A phenylalanine on a helix of the target, a response regulator receiver protein from Geodermatophilaceae, is the landmark of this binding site. Its aromatic ring offers a nonpolar surface in a neighborhood that also holds several acidic side chains, a histidine and a lysine-bearing loop. The binder is a helical miniprotein of 91 residues.

Target sequence: MITVLVADDHAFVRDSLVELFTASGDLTVVAECEDGGQVLDAARRTRPDVVLLDLAMPRVTGLQAARELLADRPESRVVVLTGSLTPALVREAREIGVVGYLLKGEDPGALPGHVRTVAAGGTAWSDAAASATAGDGRRGS

Starting binder sequence: GPWAMYRTMFSVLEFKSRAFKAARTAEDYEALIRLYDAAMEFLRREFEEVRRQGLLSEEDLRGVEEFYRIVMAVIRRKKRIAKRRLRRVRQ

Predicted starting complex, target first:
């Protein structure tokens, strides 16, 4: 069983992701957070294989939560799942040490596969996220 | 492609989550039940249109339908909760 922590302010989104991962048969959601401020303690308690974070949470954002989590538990495998993509957000996520950046509007049927890849030590970057930083970073030379 | 339908489904899920958190009165729950019915009907029509257009591969349509069924089940469950809360508030 691959274990997942899900953090998103929207209960309907969390419930839908729980159903999606449960239906896969090899994934289980071991913690749900409605705000980034809950993530570190939940991760300490449940030691999930993958941490899936939305960015736009009201008190503590997903990037703030990722930064705090990775400072405490650098082995954590953190993936962003969000409706927001800018080159600046993607760069910040990479600098923090996030190992994936996925868009909610992209194929959610692929999410279980992405989680499996990340749990196995790989990464999960949407084409949009990969493209957003490649063009900017290249011209620094 | 299938991403427009996925975006539509996530938009509905995010909108309805906010409305649910605010409900406290009988009038609030009555409004939520109407919104859930409207959201389910909207998504049903959108999915039927995606299927009718025949523009998606069989694999992509199957993926969209699988997530659509999950989303509808989640909304239907929240509607049942709102109905129970409405009955309690009226007592």
């Amino acid at each position: 069983m691959i274990t997942v922590l899900v953090a998103d302010d929207h209960a309907f989104v969390r419930d839908s992701l729980v159903e999606l991962f449960t239906a896969s048969g090899d994934l289980t959601v071991v913690a749900e957070c409605e705000d980034g401020g809950q993530v570190l303690d939940a991760a300490r308690r449940t030691r999930p294989d993958v941490v899936l974070l939305d960015l736009a949470m009201p008190r503590v954002t997903g990037l703030q939560a990722a930064r705090e989590l990775l400072a405490d538990r650098p082995e954590s495998r953190v993936v962003v799942l969000t409706g927001s993509l800018t080159p600046a957000l993607v760069r910040e996520a990479r600098e923090i040490g996030v190992v994936g950046y996925l868009l909610k509007g992209e194929d959610p049927g692929a999410l279980p596969g992405h989680v499996r890849t990340v749990a196995a030590g790989g990464t999960a970057w949407s084409d949009a996220a990969a493209s957003a930083t490649a063009g900017d970073g290249r011209r620094g030379s | 492609g299938p991403w427009a339908m996925y975006r539509t489904m996530f938009s509905v899920l995010e909108f309805k989550s906010r409305a649910f958190k605010a409900a406290r009165t009988a009038e609030d729950y009555e409004a939520l039940i109407r919104l859930y019915d409207a959201a389910m009907e909207f998504l049903r029509r959108e999915f039927e249109e995606v299927r009718r257009q025949g523009l998606l591969s069989e694999e992509d349509l199957r993926g969209v339908e699988e997530f659509y069924r999950i989303v509808m089940a989640v909304i239907r469950r929240k509607k049942r909760i709102a109905k129970r809360r409405l009955r309690r508030v009226r007592q």

All structures here are generated by a model, and the effects on binding are predicted from them rather than measured.

In the starting complex, target Phe12 is surrounded by side chains from three binder helices: Leu13, Lys16 and Phe20 of the first, Tyr36 of the second, and Val74, Ile75 and Lys78 of the third. The first helix also runs past target His10 and the target loop from Lys104 to Pro108, while the third lies against target Asp15, Ser16, Glu19 and Leu20. Each design below makes one mutation in the best binder so far, called the reference, and is compared with it.

Glutamate in place of Trp3, near the start of the binder's first helix, is predicted to improve binding. The tryptophan rests against target Glu106, whereas the glutamate only grazes target Gly105. The contacts do not explain the gain, since the mutation gives up packing and puts an acid near an already acidic loop. Glu3 is carried forward, and this design becomes the reference.

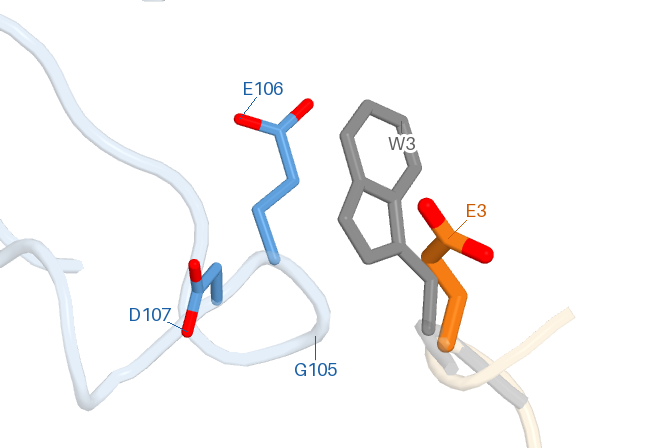
Glutamate (orange) in place of binder Trp3 (gray), with target Gly105, Glu106 and Asp107 in blue. Only one of the repeated predictions is pictured each time, with dashes for its possible hydrogen bonds; a bond that most other predictions lack is treated as absent in the text.

With arginine in place of Ala73, on the third helix, the design ranks better. Alanine makes no lasting contact with the target, but the long, positively charged arginine reaches target Glu19 and forms a salt bridge. The benefit probably comes from adding a complementary charge where there is no existing contact to sacrifice. Arg73 joins Glu3 in the reference.

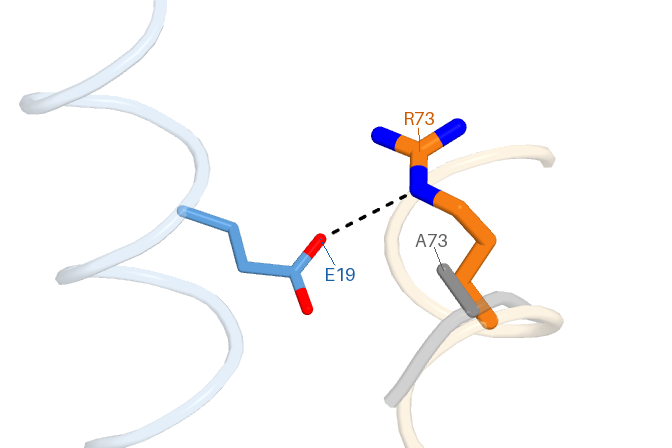
Arginine in place of binder Ala73, shown with target Glu19.

Isoleucine in place of the neighboring Val74 is predicted to impair binding severely. Valine sits against target Phe12, Asp15 and Ser16. Isoleucine keeps the first two partners but trades Ser16 for Glu19, and across the interface binder Ser17 loses its hydrogen bond to the backbone of target Phe12. Both side chains are nonpolar and branched at the beta carbon, so the result suggests a space tight enough that one extra carbon disturbs the seating of the helices.

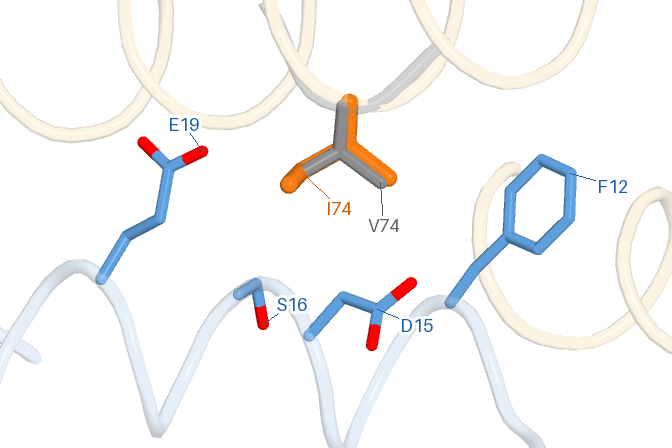
Isoleucine in place of binder Val74, with target Phe12, Asp15, Ser16 and Glu19.

A design with arginine in place of Val74 ranks far worse. Valine's fit against the target helix gives way to a complex that cannot be modelled with confidence, so no new contacts can be assigned. Although target Asp15 and Glu19 offer opposite charges nearby, the position probably lacks room for so long a side chain.

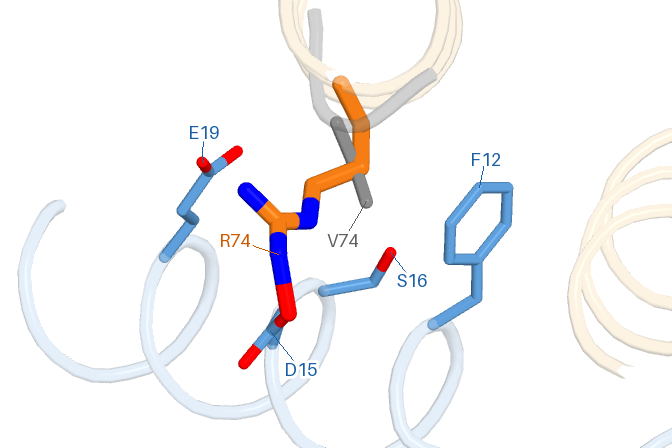
Arginine in place of binder Val74, with target Phe12, Asp15, Ser16 and Glu19.

Tyrosine in place of Phe20, on the first helix, leaves predicted binding about the same. Either ring lies against target Phe12. Tyrosine preserves the aromatic surface, and its added hydroxyl appears to be accommodated without finding a partner on the target. The reference keeps phenylalanine.

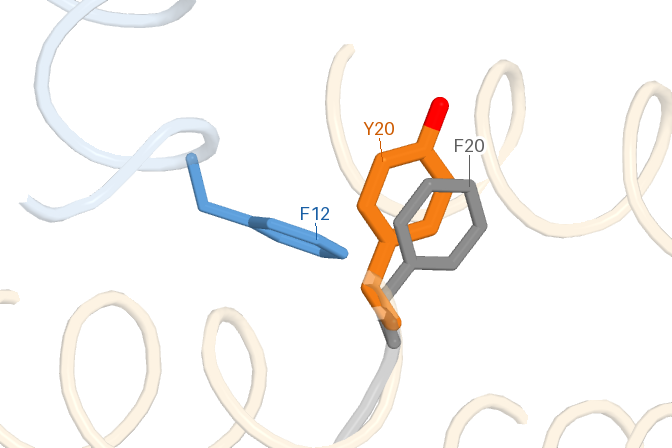
Tyrosine in place of binder Phe20, shown with target Phe12.

Arginine in place of Tyr6, earlier on the same helix, ranks far worse. In the reference, tyrosine lies along the target loop from Gly105 through Pro108 and forms a hydrogen bond to Asp107. The arginine design has no reliably predicted arrangement on the target. A positive charge might seem suited to this acidic loop, but a flexible chain apparently cannot substitute for a flat ring tipped with a hydroxyl.

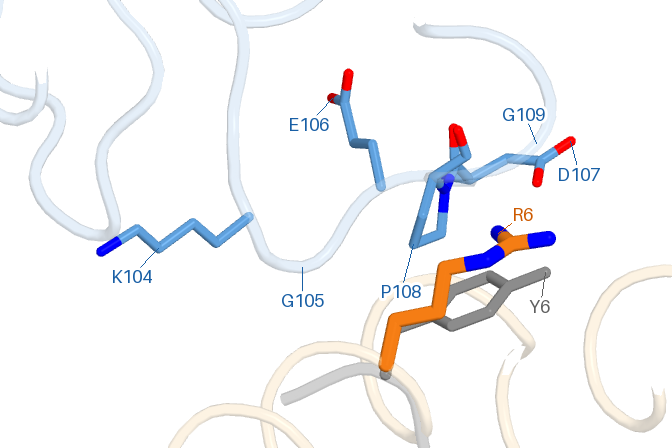
Arginine in place of binder Tyr6, laid onto the earlier design's pose, with target residues Lys104 through Gly109.

Aspartate in place of Glu14, on the first helix, is expected to impair binding greatly. Glutamate leans on target His10 and forms a salt bridge with target Lys104, though it also comes near the like charge of target Asp8. Aspartate retains only the histidine contact. It carries the same charge on a chain one methylene shorter, which suggests that reaching the lysine matters more than avoiding the nearby acid.

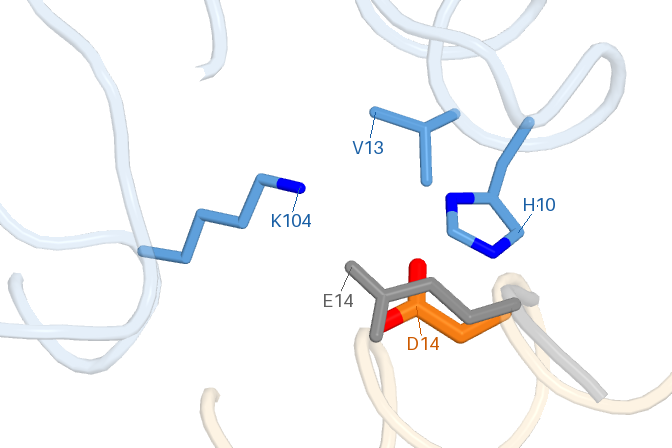
Aspartate in place of binder Glu14, with target His10, Val13 and Lys104.

With asparagine in place of Val74, the binder ranks far worse. Its placement on the target becomes uncertain, leaving no dependable counterpart to valine's contacts with target Phe12, Asp15 and Ser16. Asparagine is close to valine in size, so shape and polarity probably matter here as well as bulk. An amide is costly to bury unless its hydrogen bonds to water are replaced.

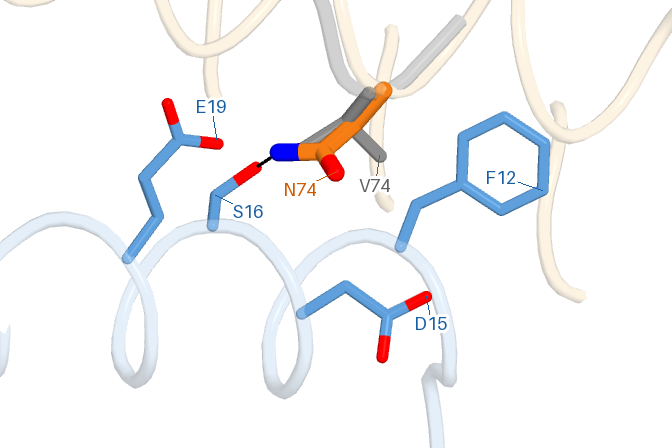
Asparagine in place of binder Val74, with target Phe12, Asp15, Ser16 and Glu19.

Tyrosine in place of Val74 is predicted to impair binding sharply. Where valine tucks in beside target Phe12, tyrosine yields no trustworthy bound structure. Aromatic rings can pack favorably together, but a ring at this position would probably hold the binder and target helices apart.

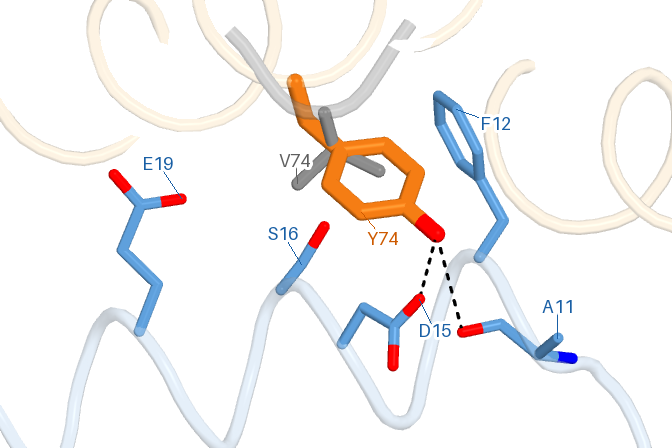
Tyrosine in place of binder Val74, with target Ala11, Phe12, Asp15, Ser16 and Glu19.

The design carrying isoleucine in place of Tyr6 ranks far worse. The prediction does not settle how it would sit on the target. Isoleucine is hydrophobic, but it has neither the broad face that tyrosine lays along the target loop nor a hydroxyl for target Asp107, and either loss could contribute.

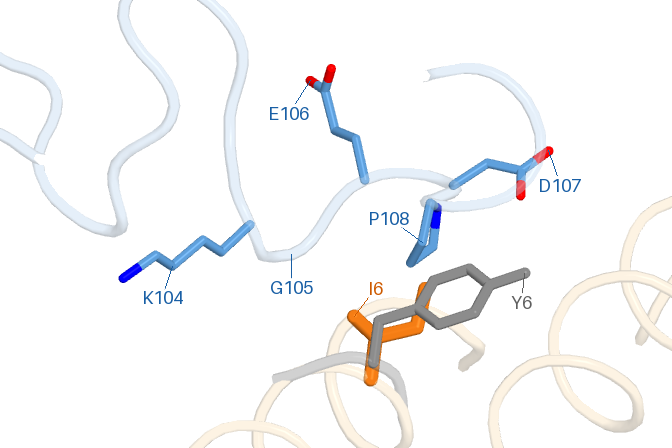
Isoleucine in place of binder Tyr6, laid onto the earlier design's pose, with target residues Lys104 through Pro108.

Leucine in place of Val74 also ranks far worse than the reference. It preserves the nonpolar character that valine presents to target Phe12, Asp15 and Ser16, yet its bound geometry is too uncertain to interpret. Leucine is one carbon larger and branches farther from the backbone, which supports the inference that this space selects for a particular compact shape.

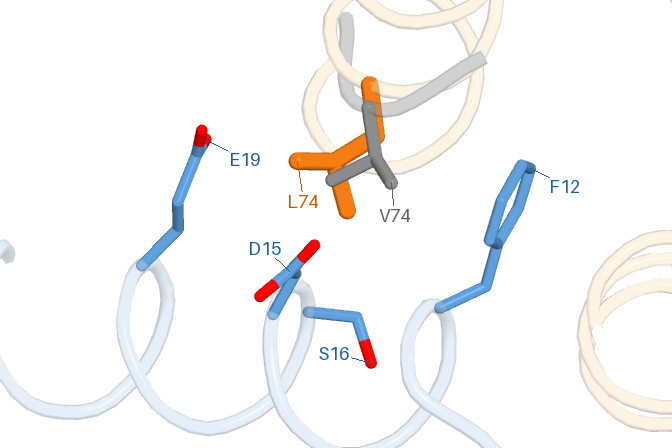
Leucine in place of binder Val74, with target Phe12, Asp15, Ser16 and Glu19.

Lysine in place of Arg77, on the third helix, makes little difference to the ranking. Arginine forms a salt bridge with target Asp15, while lysine has no persistent partner. The bridge may be dispensable because the positive charge remains and binder Lys78 also pairs with that aspartate. Arg77 stays in the reference.

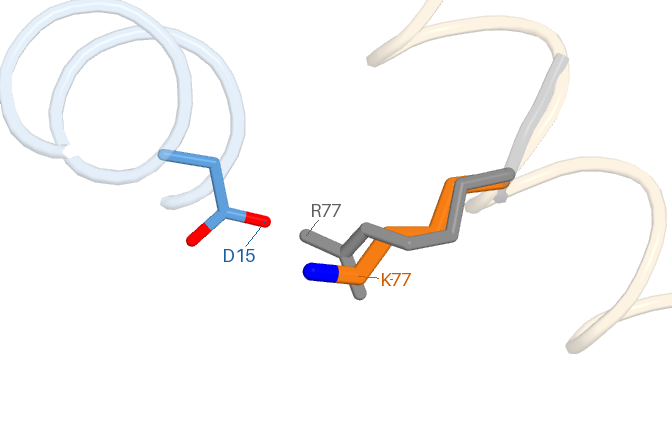
Lysine in place of binder Arg77, shown with target Asp15.

Leucine in place of Tyr36, on the second helix, is predicted to improve binding greatly. Both residues touch target Phe12, so a change of partners cannot account for the gain. One possibility is that the smaller, wholly nonpolar leucine fits better among the side chains around the ring, with no hydroxyl to accommodate. This design becomes the reference, carrying Glu3, Leu36 and Arg73.

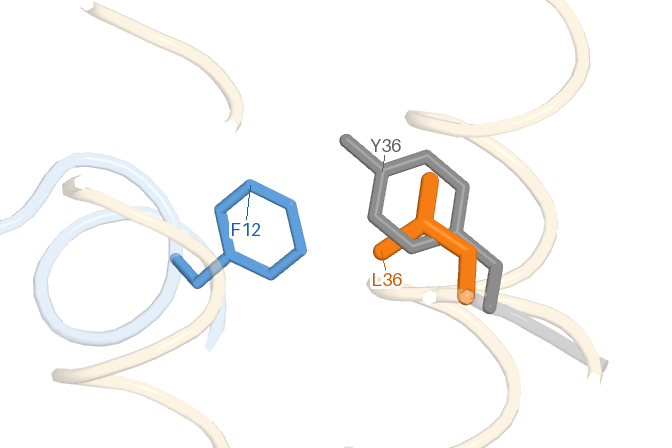
Leucine in place of binder Tyr36, shown with target Phe12.

Against this new reference, phenylalanine in place of Val74 ranks far worse. Valine still meets target Phe12, Asp15 and Ser16 in the reference, whereas the phenylalanine design cannot be placed with any assurance. Because it fares as poorly as tyrosine while lacking the hydroxyl, the bulk of the ring is the likely difficulty for both.

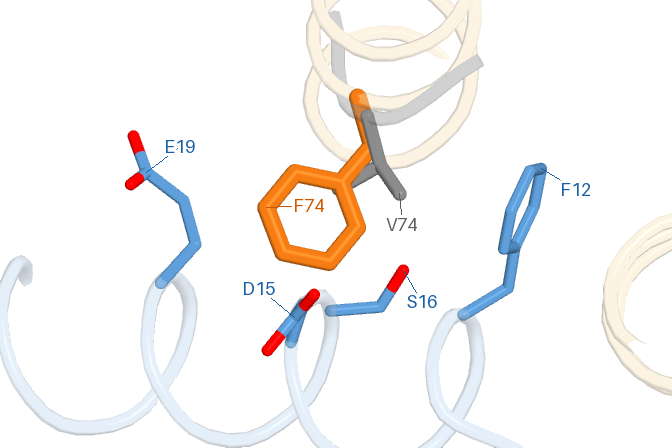
Phenylalanine in place of binder Val74, with target Phe12, Asp15, Ser16 and Glu19.

Isoleucine in place of Tyr6, now in a binder carrying Leu36, is again predicted to impair binding severely. This time the modelled contacts can be read. Isoleucine touches target Gly105 and Pro108 but loses both the packing and the hydrogen bond with Asp107, and binder Phe10 also loses contact with target Pro108. Tyrosine therefore seems to engage the loop directly while helping its neighbor one helical turn away to do the same.

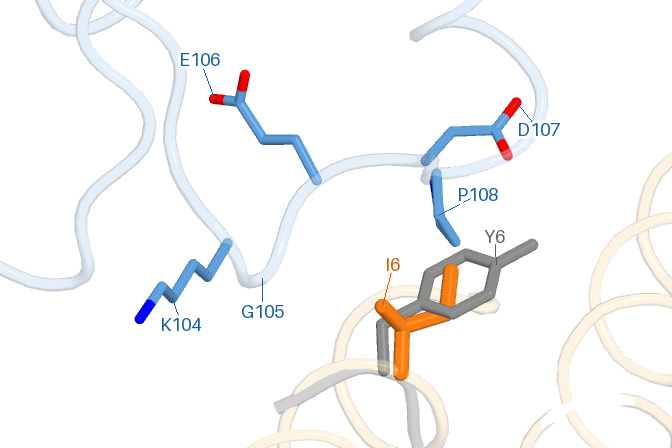
Isoleucine in place of binder Tyr6, with target residues Lys104 through Pro108.

With methionine in place of Ser17, on the first helix, the design ranks far worse. Serine fits against target His10 and Phe12 and forms a hydrogen bond to the backbone of the latter. Methionine keeps only the His10 contact. A small hydroxyl-bearing residue can approach a backbone closely, and the longer nonpolar chain probably both forfeits that bond and crowds the site.

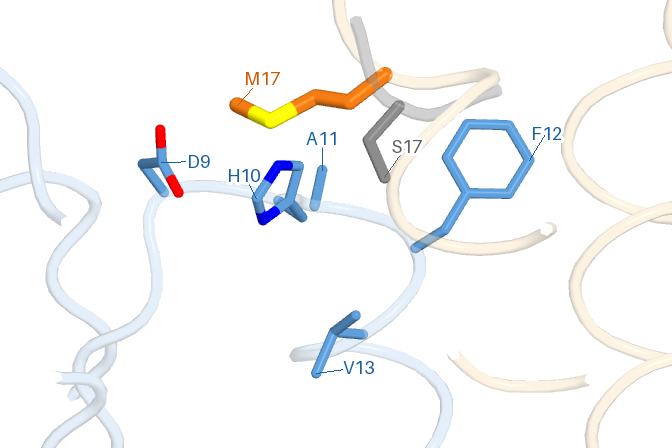
Methionine in place of binder Ser17, with target residues Asp9 through Val13.

Aspartate in place of Glu14, this time alongside binder Leu36, ranks far worse once more. The contact with target His10 survives and the salt bridge to target Lys104 disappears. Binder Lys78 gains a contact with target Ala11, which evidently does not compensate. The same loss in two backgrounds strengthens the inference that this acid needs the length of glutamate.

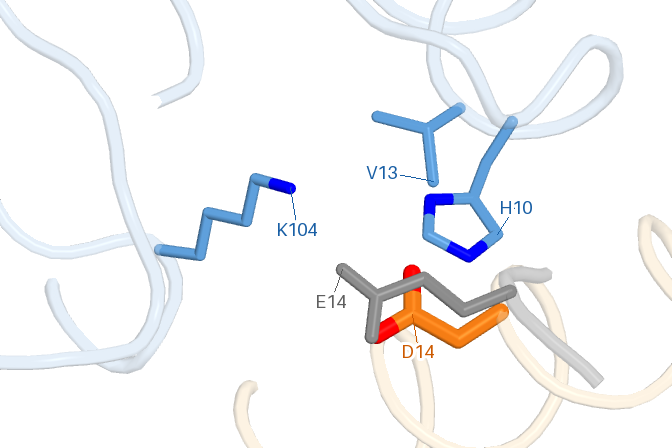
Aspartate in place of binder Glu14, shown with target His10, Val13 and Lys104.

Predicted binding is essentially unchanged by proline in place of Ala26, at the beginning of the second helix. Neither residue maintains contact with the target. Proline often disrupts the middle of a helix but is readily accepted in the first turn, which may explain the tolerance. The mutation is not carried forward.

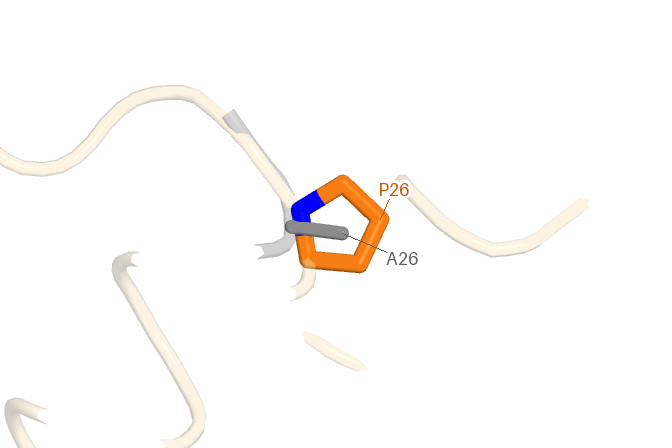
Proline in place of binder Ala26, with no target residue near enough to be drawn.

Glycine in place of Lys78, on the third helix, ranks about level with the reference. Lysine lies against target Phe12 and forms a salt bridge with target Asp15, while glycine only brushes the ring. Binder Ser17 and Ile75 also lose their packing against Phe12, and binder Arg18 gains a hydrogen bond to target His10. That bond may offset some of the losses, but the contacts do not fully explain the even result. Lys78 is retained.

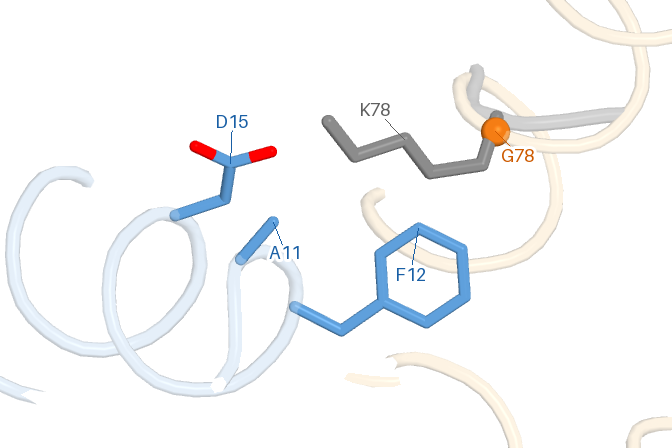
Glycine in place of binder Lys78, with target Ala11, Phe12 and Asp15.

The best design of the series has glutamate in place of Trp3, leucine in place of Tyr36 and arginine in place of Ala73. It ranks far better than the starting binder, and its interface is predicted with confidence.

Final binder sequence: GPEAMYRTMFSVLEFKSRAFKAARTAEDYEALIRLLDAAMEFLRREFEEVRRQGLLSEEDLRGVEEFYRIVMRVIRRKKRIAKRRLRRVRQ

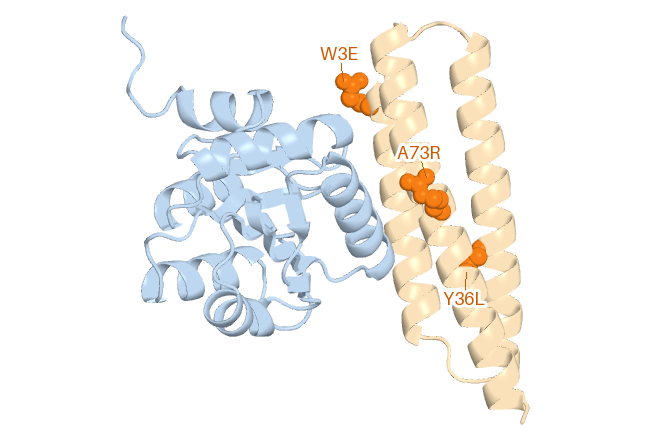
The whole final complex, with the target pale blue, the binder pale orange and the side chains that differ from the start as orange spheres.

For this target, the predictions favor a closely fitted, largely nonpolar enclosure around its Phe12, formed by binder Leu13, Lys16, Phe20, Leu36, Val74 and Ile75. Leucine is strongly preferred to tyrosine at binder position 36, while position 20 accepts either phenylalanine or tyrosine. Position 74 calls for the compact valine, since larger aliphatic, aromatic, polar and charged replacements all rank far worse.

Along the binder's first helix, the predictions favor side chains of particular shape and reach: tyrosine at position 6 to cover the target loop and bond to Asp107, glutamate at 14 to reach target Lys104, and serine at 17 to meet the backbone of target Phe12. Position 3 does better with glutamate than with tryptophan, for reasons the contacts leave open. Binder Phe10, Phe67 and Ile70 add packing, and binder Lys21 pairs with target Asp9, though none of these is varied here.

On the third helix, arginine at position 73 is favored opposite target Glu19, whereas the salt bridge to target Asp15 from either position 77 or position 78 can be lost singly at little predicted cost. The changes to avoid are added bulk or polarity at position 74, a long nonpolar chain at 17, loss of the tyrosine at 6 and a shorter acid at 14. At the closely fitted positions 14 and 74, a difference of one carbon is enough for a large predicted loss of binding.